# Shaping a minibinder against a clostridial DUF7768 protein

The target is a DUF7768 domain-containing protein from Clostridia, possibly a single domain of it.

Target sequence: MYKNHEGFSDPTAGKAISNAMREYREKQKAIYRRRSEIKGRKKVYVISQFSGNIPENVRKAQAYGRYVIRKRCIPVTSHPLYPQMLDMAADGTETAEARELGTMFGLALLAVCDEAWCFTSGLPEDAISEGMKTELEEARRLGIPIKMIKGEDIWKERQ

Starting minibinder, 63 residues: GKAYFDAIAELTDLVHKLGAPKNEELLADFIAMLFESVSYYMNGQSDKAYDVARRFIEKYRSQ

Predicted starting complex, target first:
Amino acid sequence: MYKNHEGFSDPTAGKAISNAMREYREKQKAIYRRRSEIKGRKKVYVISQFSGNIPENVRKAQAYGRYVIRKRCIPVTSHPLYPQMLDMAADGTETAEARELGTMFGLALLAVCDEAWCFTSGLPEDAISEGMKTELEEARRLGIPIKMIKGEDIWKERQ
Amino acid sequence: GKAYFDAIAELTDLVHKLGAPKNEELLADFIAMLFESVSYYMNGQSDKAYDVARRFIEKYRSQ
């Protein structure tokens, strides 16, 4: 295959083929550049309340994930996936097995993240659940940087 | 059970030590392994779940 314009001795047919190949390569470079830009973004594990009002806490976790995207990072959260992947009790609460498996799954995802961002309601110690404490302790053990974010702060940059 | 969760904990330490956030191939392999292993475990096939995790550990511990 003719590879590029520099290797061409300038017949008319060869120049047309070289030009077509150049255009194709430029498009491929643009695609790869965009993929590289996304791959270069930090992966951020989202730590937030799950237990209690699970549907509301899943909705909040989704909002926190969108905040991470606005900060040009890649969000990783188990909360939107957890109820869809694991068996729940008939009353909508976690079974002991589901809780243990979900904890393991979340900690495994945390281990491959660049940072952990913990979203609170402005009462960090009083608002931090046992599941959140477990994730924070693991992040500290692994040396993963932790950023504490008050829930209200996710809206400050929209204006 | 406990043996499976201990194996997953060991391998999360391994992938973190190997720099998974920045190693694209390792990250992709780890995520694929994790979902496959968890899927077997949820389907009551804990031996297969364990085997998936063990094969991953053996592949990357030698590096």
């Amino acid at each position: 295959m003719y590879k590029n314009h520099e290797g061409f001795s300038d017949p008319t047919a060869g120049k047309a083929i070289s030009n077509a190949m150049r255009e194709y390569r430029e498009k491929q470079k643009a695609i790869y550049r965009r993929r590289s830009e996304i791959k270069g973004r930090k992966k951020v594990y989202v730590i937030s309340q799950f237990s209690g009002n699970i549907p509301e806490n899943v909705r909040k976790a989704q909002a926190y994930g969108r905040y991470v995207i606005r900060k040009r990072c890649i969000p990783v959260t188990s909360h939107p996936l957890y109820p869809q992947m694991l068996d729940m009790a008939a009353d909508g609460t976690e079974t002991a097995e589901a809780r243990e498996l979900g904890t393991m799954f979340g900690l495994a995802l945390l281990a491959v993240c660049d940072e952990a961002w913990c979203f609170t309601s402005g009462l960090p110690e009083d608002a931090i659940s046992e599941g959140m404490k477990t994730e924070l302790e693991e992040a500290r053990r692994l040396g993963i940087p932790i950023k504490m974010i008050k829930g209200e702060d996710i809206w400050k940059e929209r204006q | 059970g406990k043996a499976y969760f201990d194996a997953i904990a060991e391998l999360t330490d391994l992938v973190h030590k190997l720099g998974a956030p920045k190693n694209e191939e390792l990250l992709a392999d780890f995520i694929a392994m994790l979902f496959e292993s968890v899927s077997y475990y949820m389907n009551g096939q804990s031996d297969k779940a364990y085997d998936v995790a063990r094969r991953f550990i053996e592949k990357y511990r030698s590096q």

The site is mostly helical. Target residues Met85, Leu101, Met104, Phe105, Leu107, Ala108, Leu109, Ala111, Val112 and Leu142 form a nonpolar surface, accompanied by charged residues including Lys39, Lys43, Glu97, Glu100, Asp114, Glu138 and Arg141. The binder presents two helices and their connecting loop.

All structures, and all verdicts on whether binding rises, falls or holds, are computed rather than measured. Each trial modifies the running best, initially the starting design, and is compared with it.

## Trial 1

Q: What does H16Y + F35I do, with a substitution in each helix?

A: Computed binding goes down sharply. His16 had hydrogen-bonded to the target backbone at Ala111 and Leu142, while Phe35 rested against target Met85 and Phe105. The variant cannot be placed reliably, so either change could be responsible.

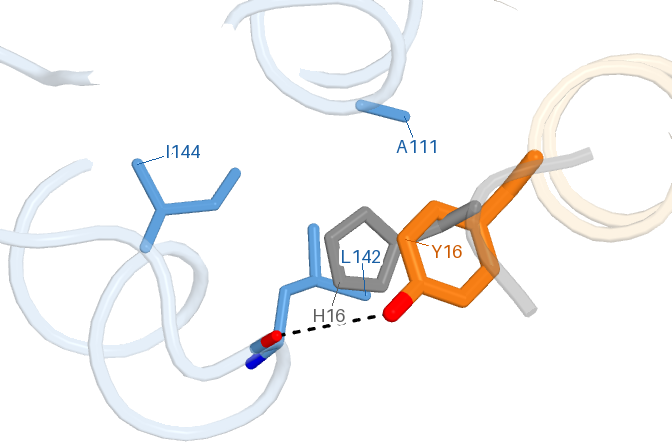
H16Y near target Ala111, Leu142 and Ile144, with the old side chain gray, the new one orange and target residues blue. Throughout, dashed lines are the polar contacts of just the one model drawn; a bond that most other predictions lack is treated as absent in the text.

## Trial 2

Q: How does F30Y + L34Y fare in helix 2?

A: It is predicted to be harmful. Both original side chains touched target Ala108, with Phe30 also reaching Val112 and Leu34 reaching Phe105. Hydroxyl groups may suit this nonpolar patch poorly, though the variant's placement is uncertain.

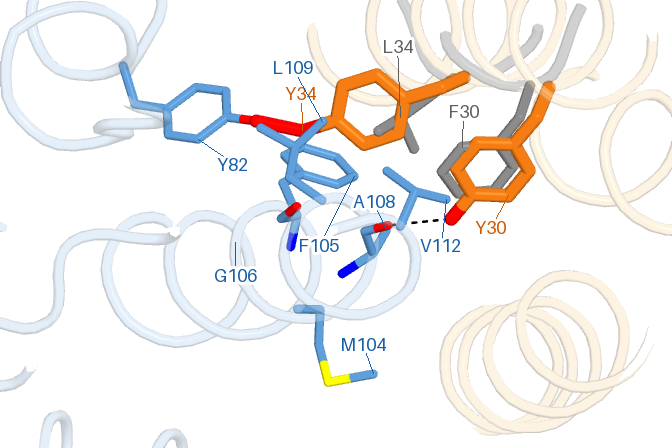
F30Y + L34Y near target Phe105, Ala108 and Val112.

## Trial 3

Q: What follows from D13P + L34M + V38F, across both helices?

A: Computed binding goes down. Asp13 had formed a salt bridge with target Arg141, while Leu34 and Val38 met target Phe105. Proline removes that charge and could disrupt helix 1, but no dependable structure separates the three effects.

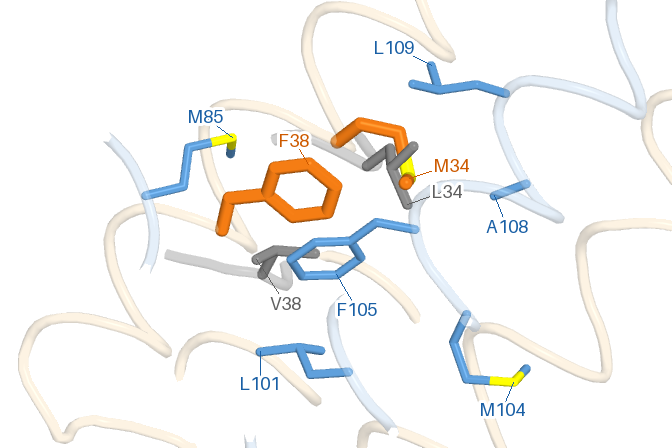
L34M + V38F near target Leu101, Phe105 and Ala108.

## Trial 4

Q: What about L34F + V38I, a helical turn apart?

A: The pair is predicted to be harmless, without improving the running best. Phe34 keeps target Phe105 and Ala108 and adds Leu109, and Ile38 still meets Phe105. Binder Phe35 and Met42 lose touch with target Phe105 and Met85, respectively, perhaps offsetting the gain.

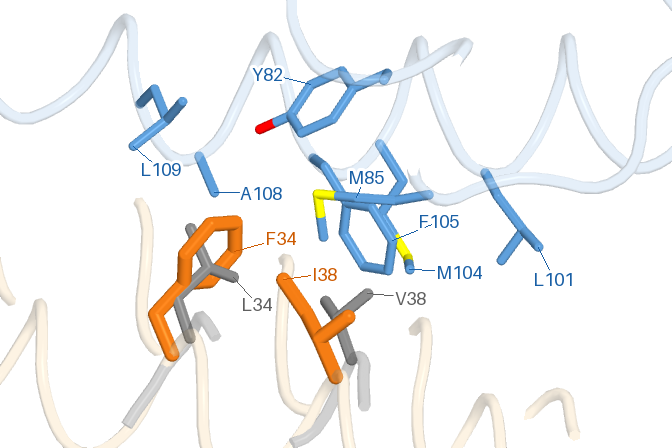
L34F + V38I near target Phe105, Ala108 and Leu109.

## Trial 5

Q: What happens with F30P, within helix 2?

A: Computed binding goes down steeply, and the variant finds no reliable placement. Phe30 had covered target Ala108 and Val112. Proline lacks both that large ring and the backbone NH a helix uses, so packing and fold may both suffer.

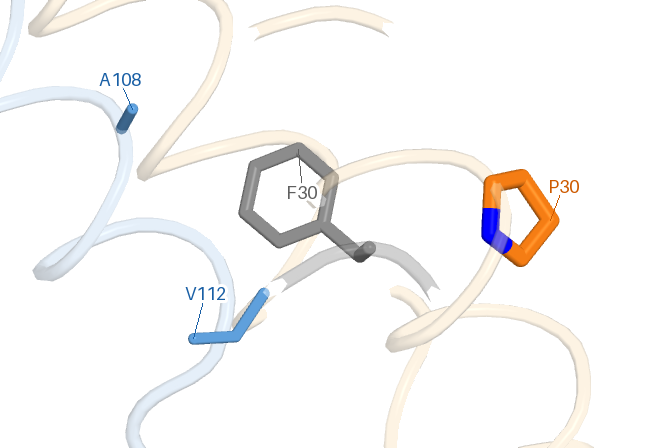
F30P laid onto the earlier pose, near target Ala108 and Val112.

## Trial 6

Q: How does Y4R + H16F + P21R fare in helix 1 and the loop?

A: It is predicted to be very harmful. Tyr4 only grazed target Met104, but Pro21 nestled against target Val112 and Cys113. Phenylalanine also cannot make His16's side-chain hydrogen bonds. With the new arrangement uncertain, no single cause stands out.

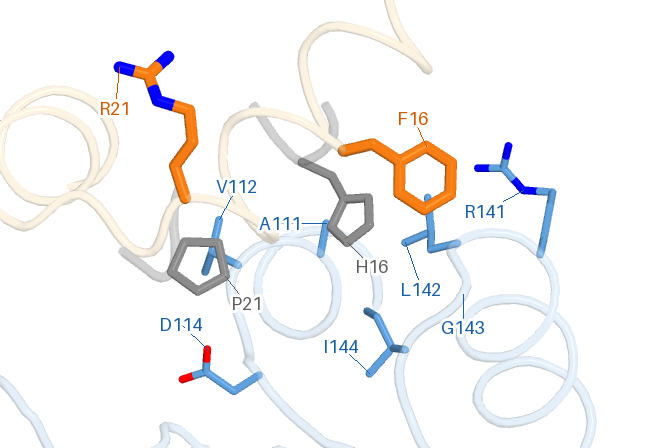
H16F + P21R laid onto the earlier pose, near target Val112, Asp114 and Leu142.

## Trial 7

Q: What comes of I8V + L34I + Y41F, across both helices?

A: Computed binding goes down a long way, leaving no trustworthy structure. These conservative-looking substitutions shorten the side chain against target Met104, reshape one against Phe105 and Ala108, and remove the hydroxyl bonded to Glu97. Their individual costs are unknown.

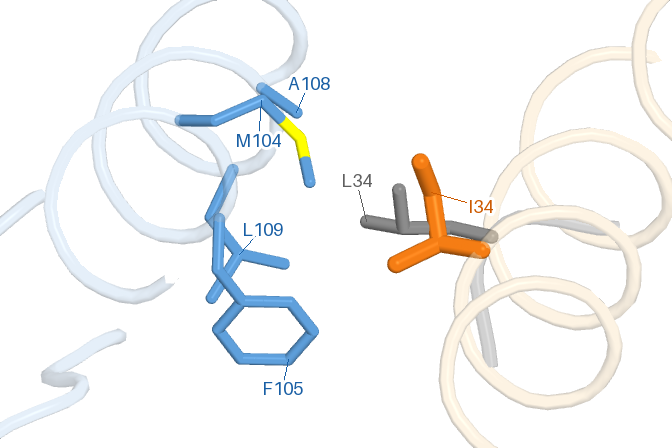
L34I laid onto the earlier pose, near target Phe105, Ala108 and Leu109.

## Trial 8

Q: And I8V + P21M + Y41R, spanning helices and loop?

A: This is predicted to be strongly harmful. Arginine could in principle pair with target Glu97, but it replaces the ring against target Leu101. Methionine, meanwhile, lacks Pro21's rigidity beside target Val112. Without a reliable placement, these remain possible explanations.

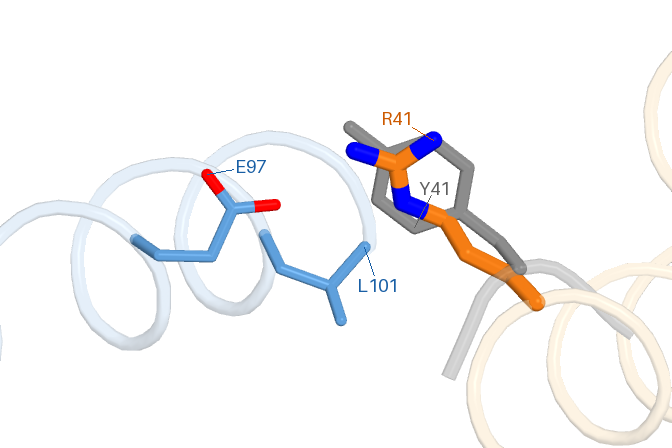
Y41R laid onto the earlier pose, near target Glu97 and Leu101.

## Trial 9

Q: What does T12I do in helix 1?

A: Computed binding goes up, making this the running best. Thr12 touched target Ala108, whereas Ile12 also reaches Leu107, Ala111 and Leu142. A larger, nonpolar side chain probably fills this patch better. Binder Asp13 also no longer sits close to the like-charged target Glu138.

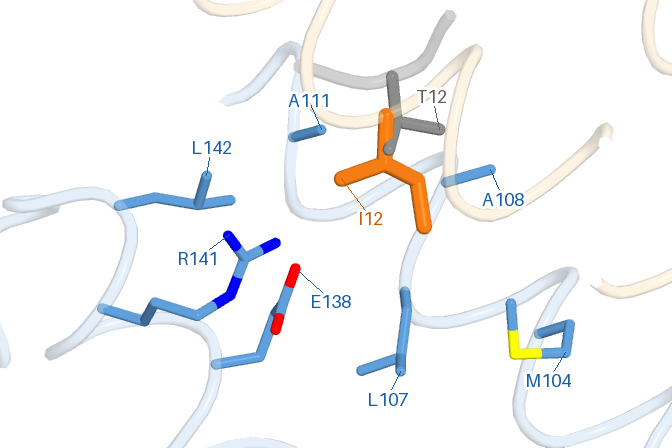
T12I near target Leu107, Ala108, Ala111 and Leu142.

## Trial 10

Q: How does I8E + V15E + E24L fare, across both helices?

A: It is predicted to be very harmful, with no dependable placement. Ile8 and Val15 lay against target Met104 and Val112, where burying charges would probably be costly. Leucine also cannot keep Glu24's salt bridge with target Lys39.

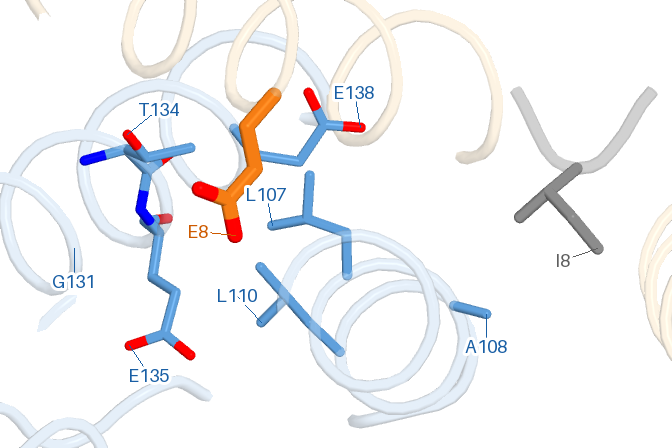
I8E laid onto the earlier pose, near target Leu107, Ala108 and Glu138.

## Trial 11

Q: What follows from F5E + E24Q, one in each helix?

A: Computed binding goes down sharply. Phe5 spread across target Glu97, Glu100, Leu101 and Met104. Glu5 keeps Met104 but brings negative charge near Glu100, while Gln24 touches target Lys39 without a salt bridge. Binder Leu34 and Phe35 also lose target Phe105. Repulsion and lost packing plausibly both contribute.

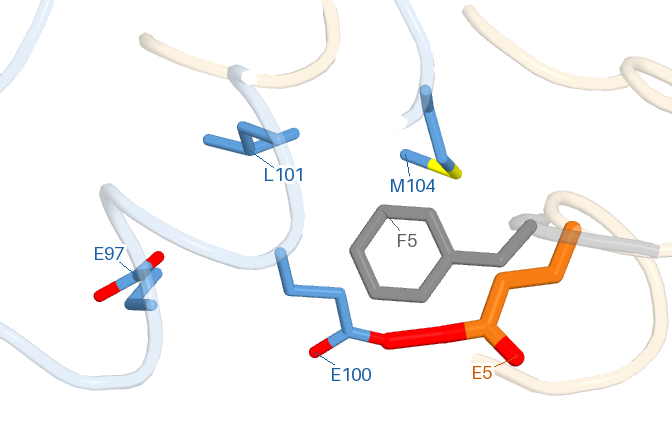
F5E near target Glu97, Glu100, Leu101 and Met104.

## Trial 12

Q: What about Y41W, late in helix 2?

A: The substitution is predicted to be harmful. Trp41 still lies against target Glu97 and Leu101, but Tyr41's hydrogen bond to Glu97 disappears. That loss, or a poorer fit of the larger ring, could explain the decline.

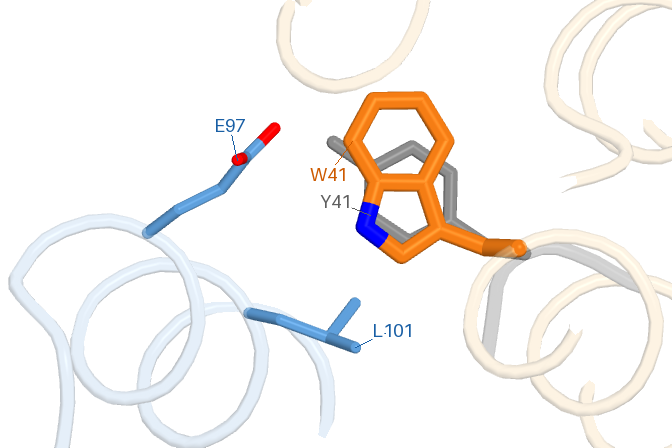
Y41W near target Glu97 and Leu101.

## Trial 13

Q: What happens with V38Q + Y41L in helix 2?

A: Computed binding goes down heavily, and the placement becomes unreliable. Val38 had sat against target Leu101 and Phe105, which may not welcome a long polar side chain. Leucine also removes Tyr41's ring and its hydrogen bond to target Glu97.

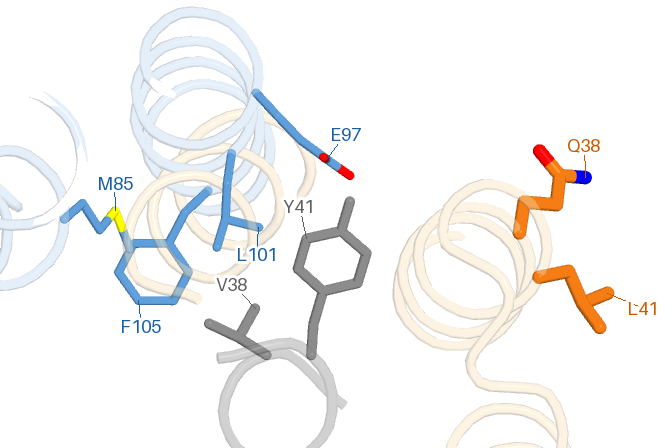
V38Q + Y41L laid onto the earlier pose, near target Glu97, Leu101 and Phe105.

## Trial 14

Q: What does L34F do alone in helix 2?

A: It is predicted to be harmless, and the running best stays. Both side chains meet target Phe105, Ala108 and Leu109, so the ring finds no new partner. Among shifts elsewhere, binder Tyr41 loses its hydrogen bond to target Glu97, suggesting that bond is not essential.

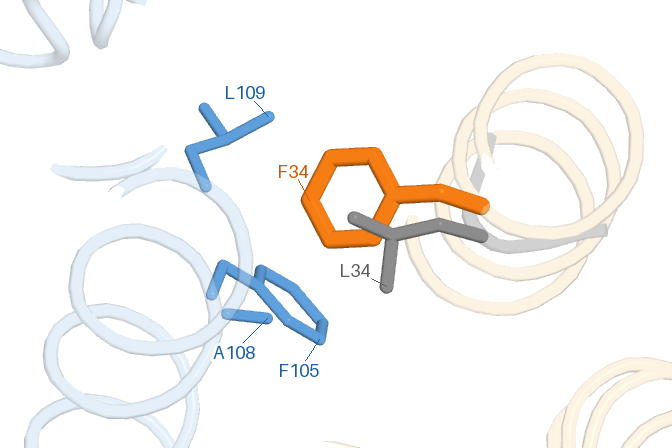
L34F near target Phe105, Ala108 and Leu109.

## Trial 15

Q: How does E25K + V38T fare in helix 2?

A: The pair is predicted to be helpful and joins T12I in the running best. Position 25 makes no persistent target contact before or after, and Thr38, similar in shape to valine, keeps target Leu101 and Phe105. The contacts do not explain the gain.

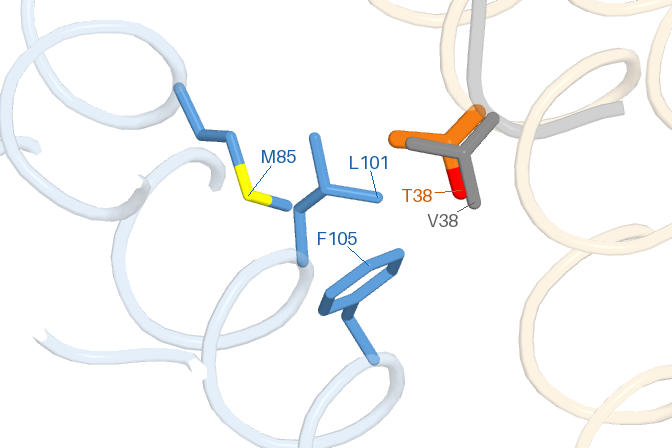
V38T near target Met85, Leu101 and Phe105.

## Trial 16

Q: What comes of L11A + L27S + Q45E, in both helices and a loop?

A: Computed binding goes up, and all three are kept. Positions 11 and 45 make no lasting target contact. Ser27 retains target Val112 but gives up Lys43. Binder Ile31 gains Val112 as Val15 and Ala20 leave it, and His16 loses its hydrogen bond to target Leu142. Repacking may help, but no substitution can be credited alone.

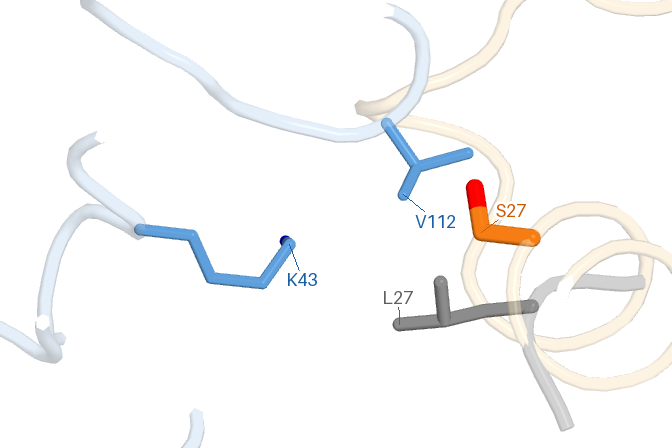
L27S near target Lys43 and Val112.

## What the target wants

The overall best carries L11A + T12I + E25K + L27S + V38T + Q45E. Its modelled interface is confident, and its predicted binding is far better than the start's.

Final sequence: GKAYFDAIAEAIDLVHKLGAPKNEKLSADFIAMLFESTSYYMNGESDKAYDVARRFIEKYRSQ

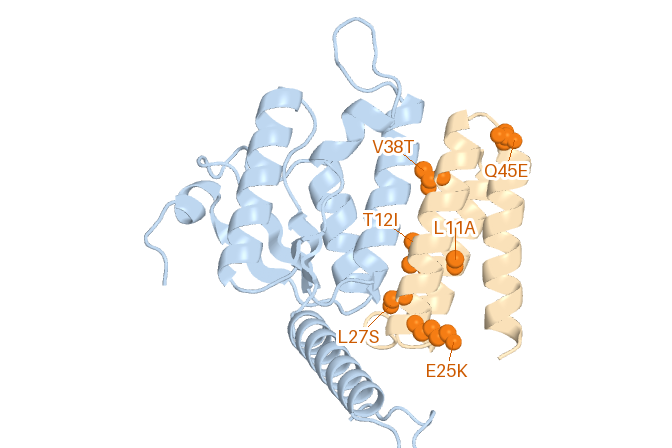
The final complex, with the target pale blue, the binder pale orange and changed side chains as orange spheres.

The predictions favor broad nonpolar coverage. In helix 1, binder Phe5 and Ile8 cover target Met104, while Ile12, the only isolated improvement, fills the patch around Leu107, Ala108, Ala111 and Leu142. Binder Asp13 pairs with target Arg141, His16 rests on Leu142, and loop residue Pro21 meets Val112.

In helix 2, they favor Phe30 over target Ala108 and Val112, leucine or phenylalanine at 34, and a compact, branched side chain at 38 against target Phe105. Binder Phe35 and Met42 extend the coverage to target Phe105 and Met85. Tyrosine remains preferred at 41, against target Leu101, although the final model lacks its hydrogen bond.

The predictions argue against proline at 30 and tryptophan at 41. Less certainly, because these changes came in combinations, they disfavor acidic residues at 5, 8 and 15, proline at 13, and replacing His16 or Pro21.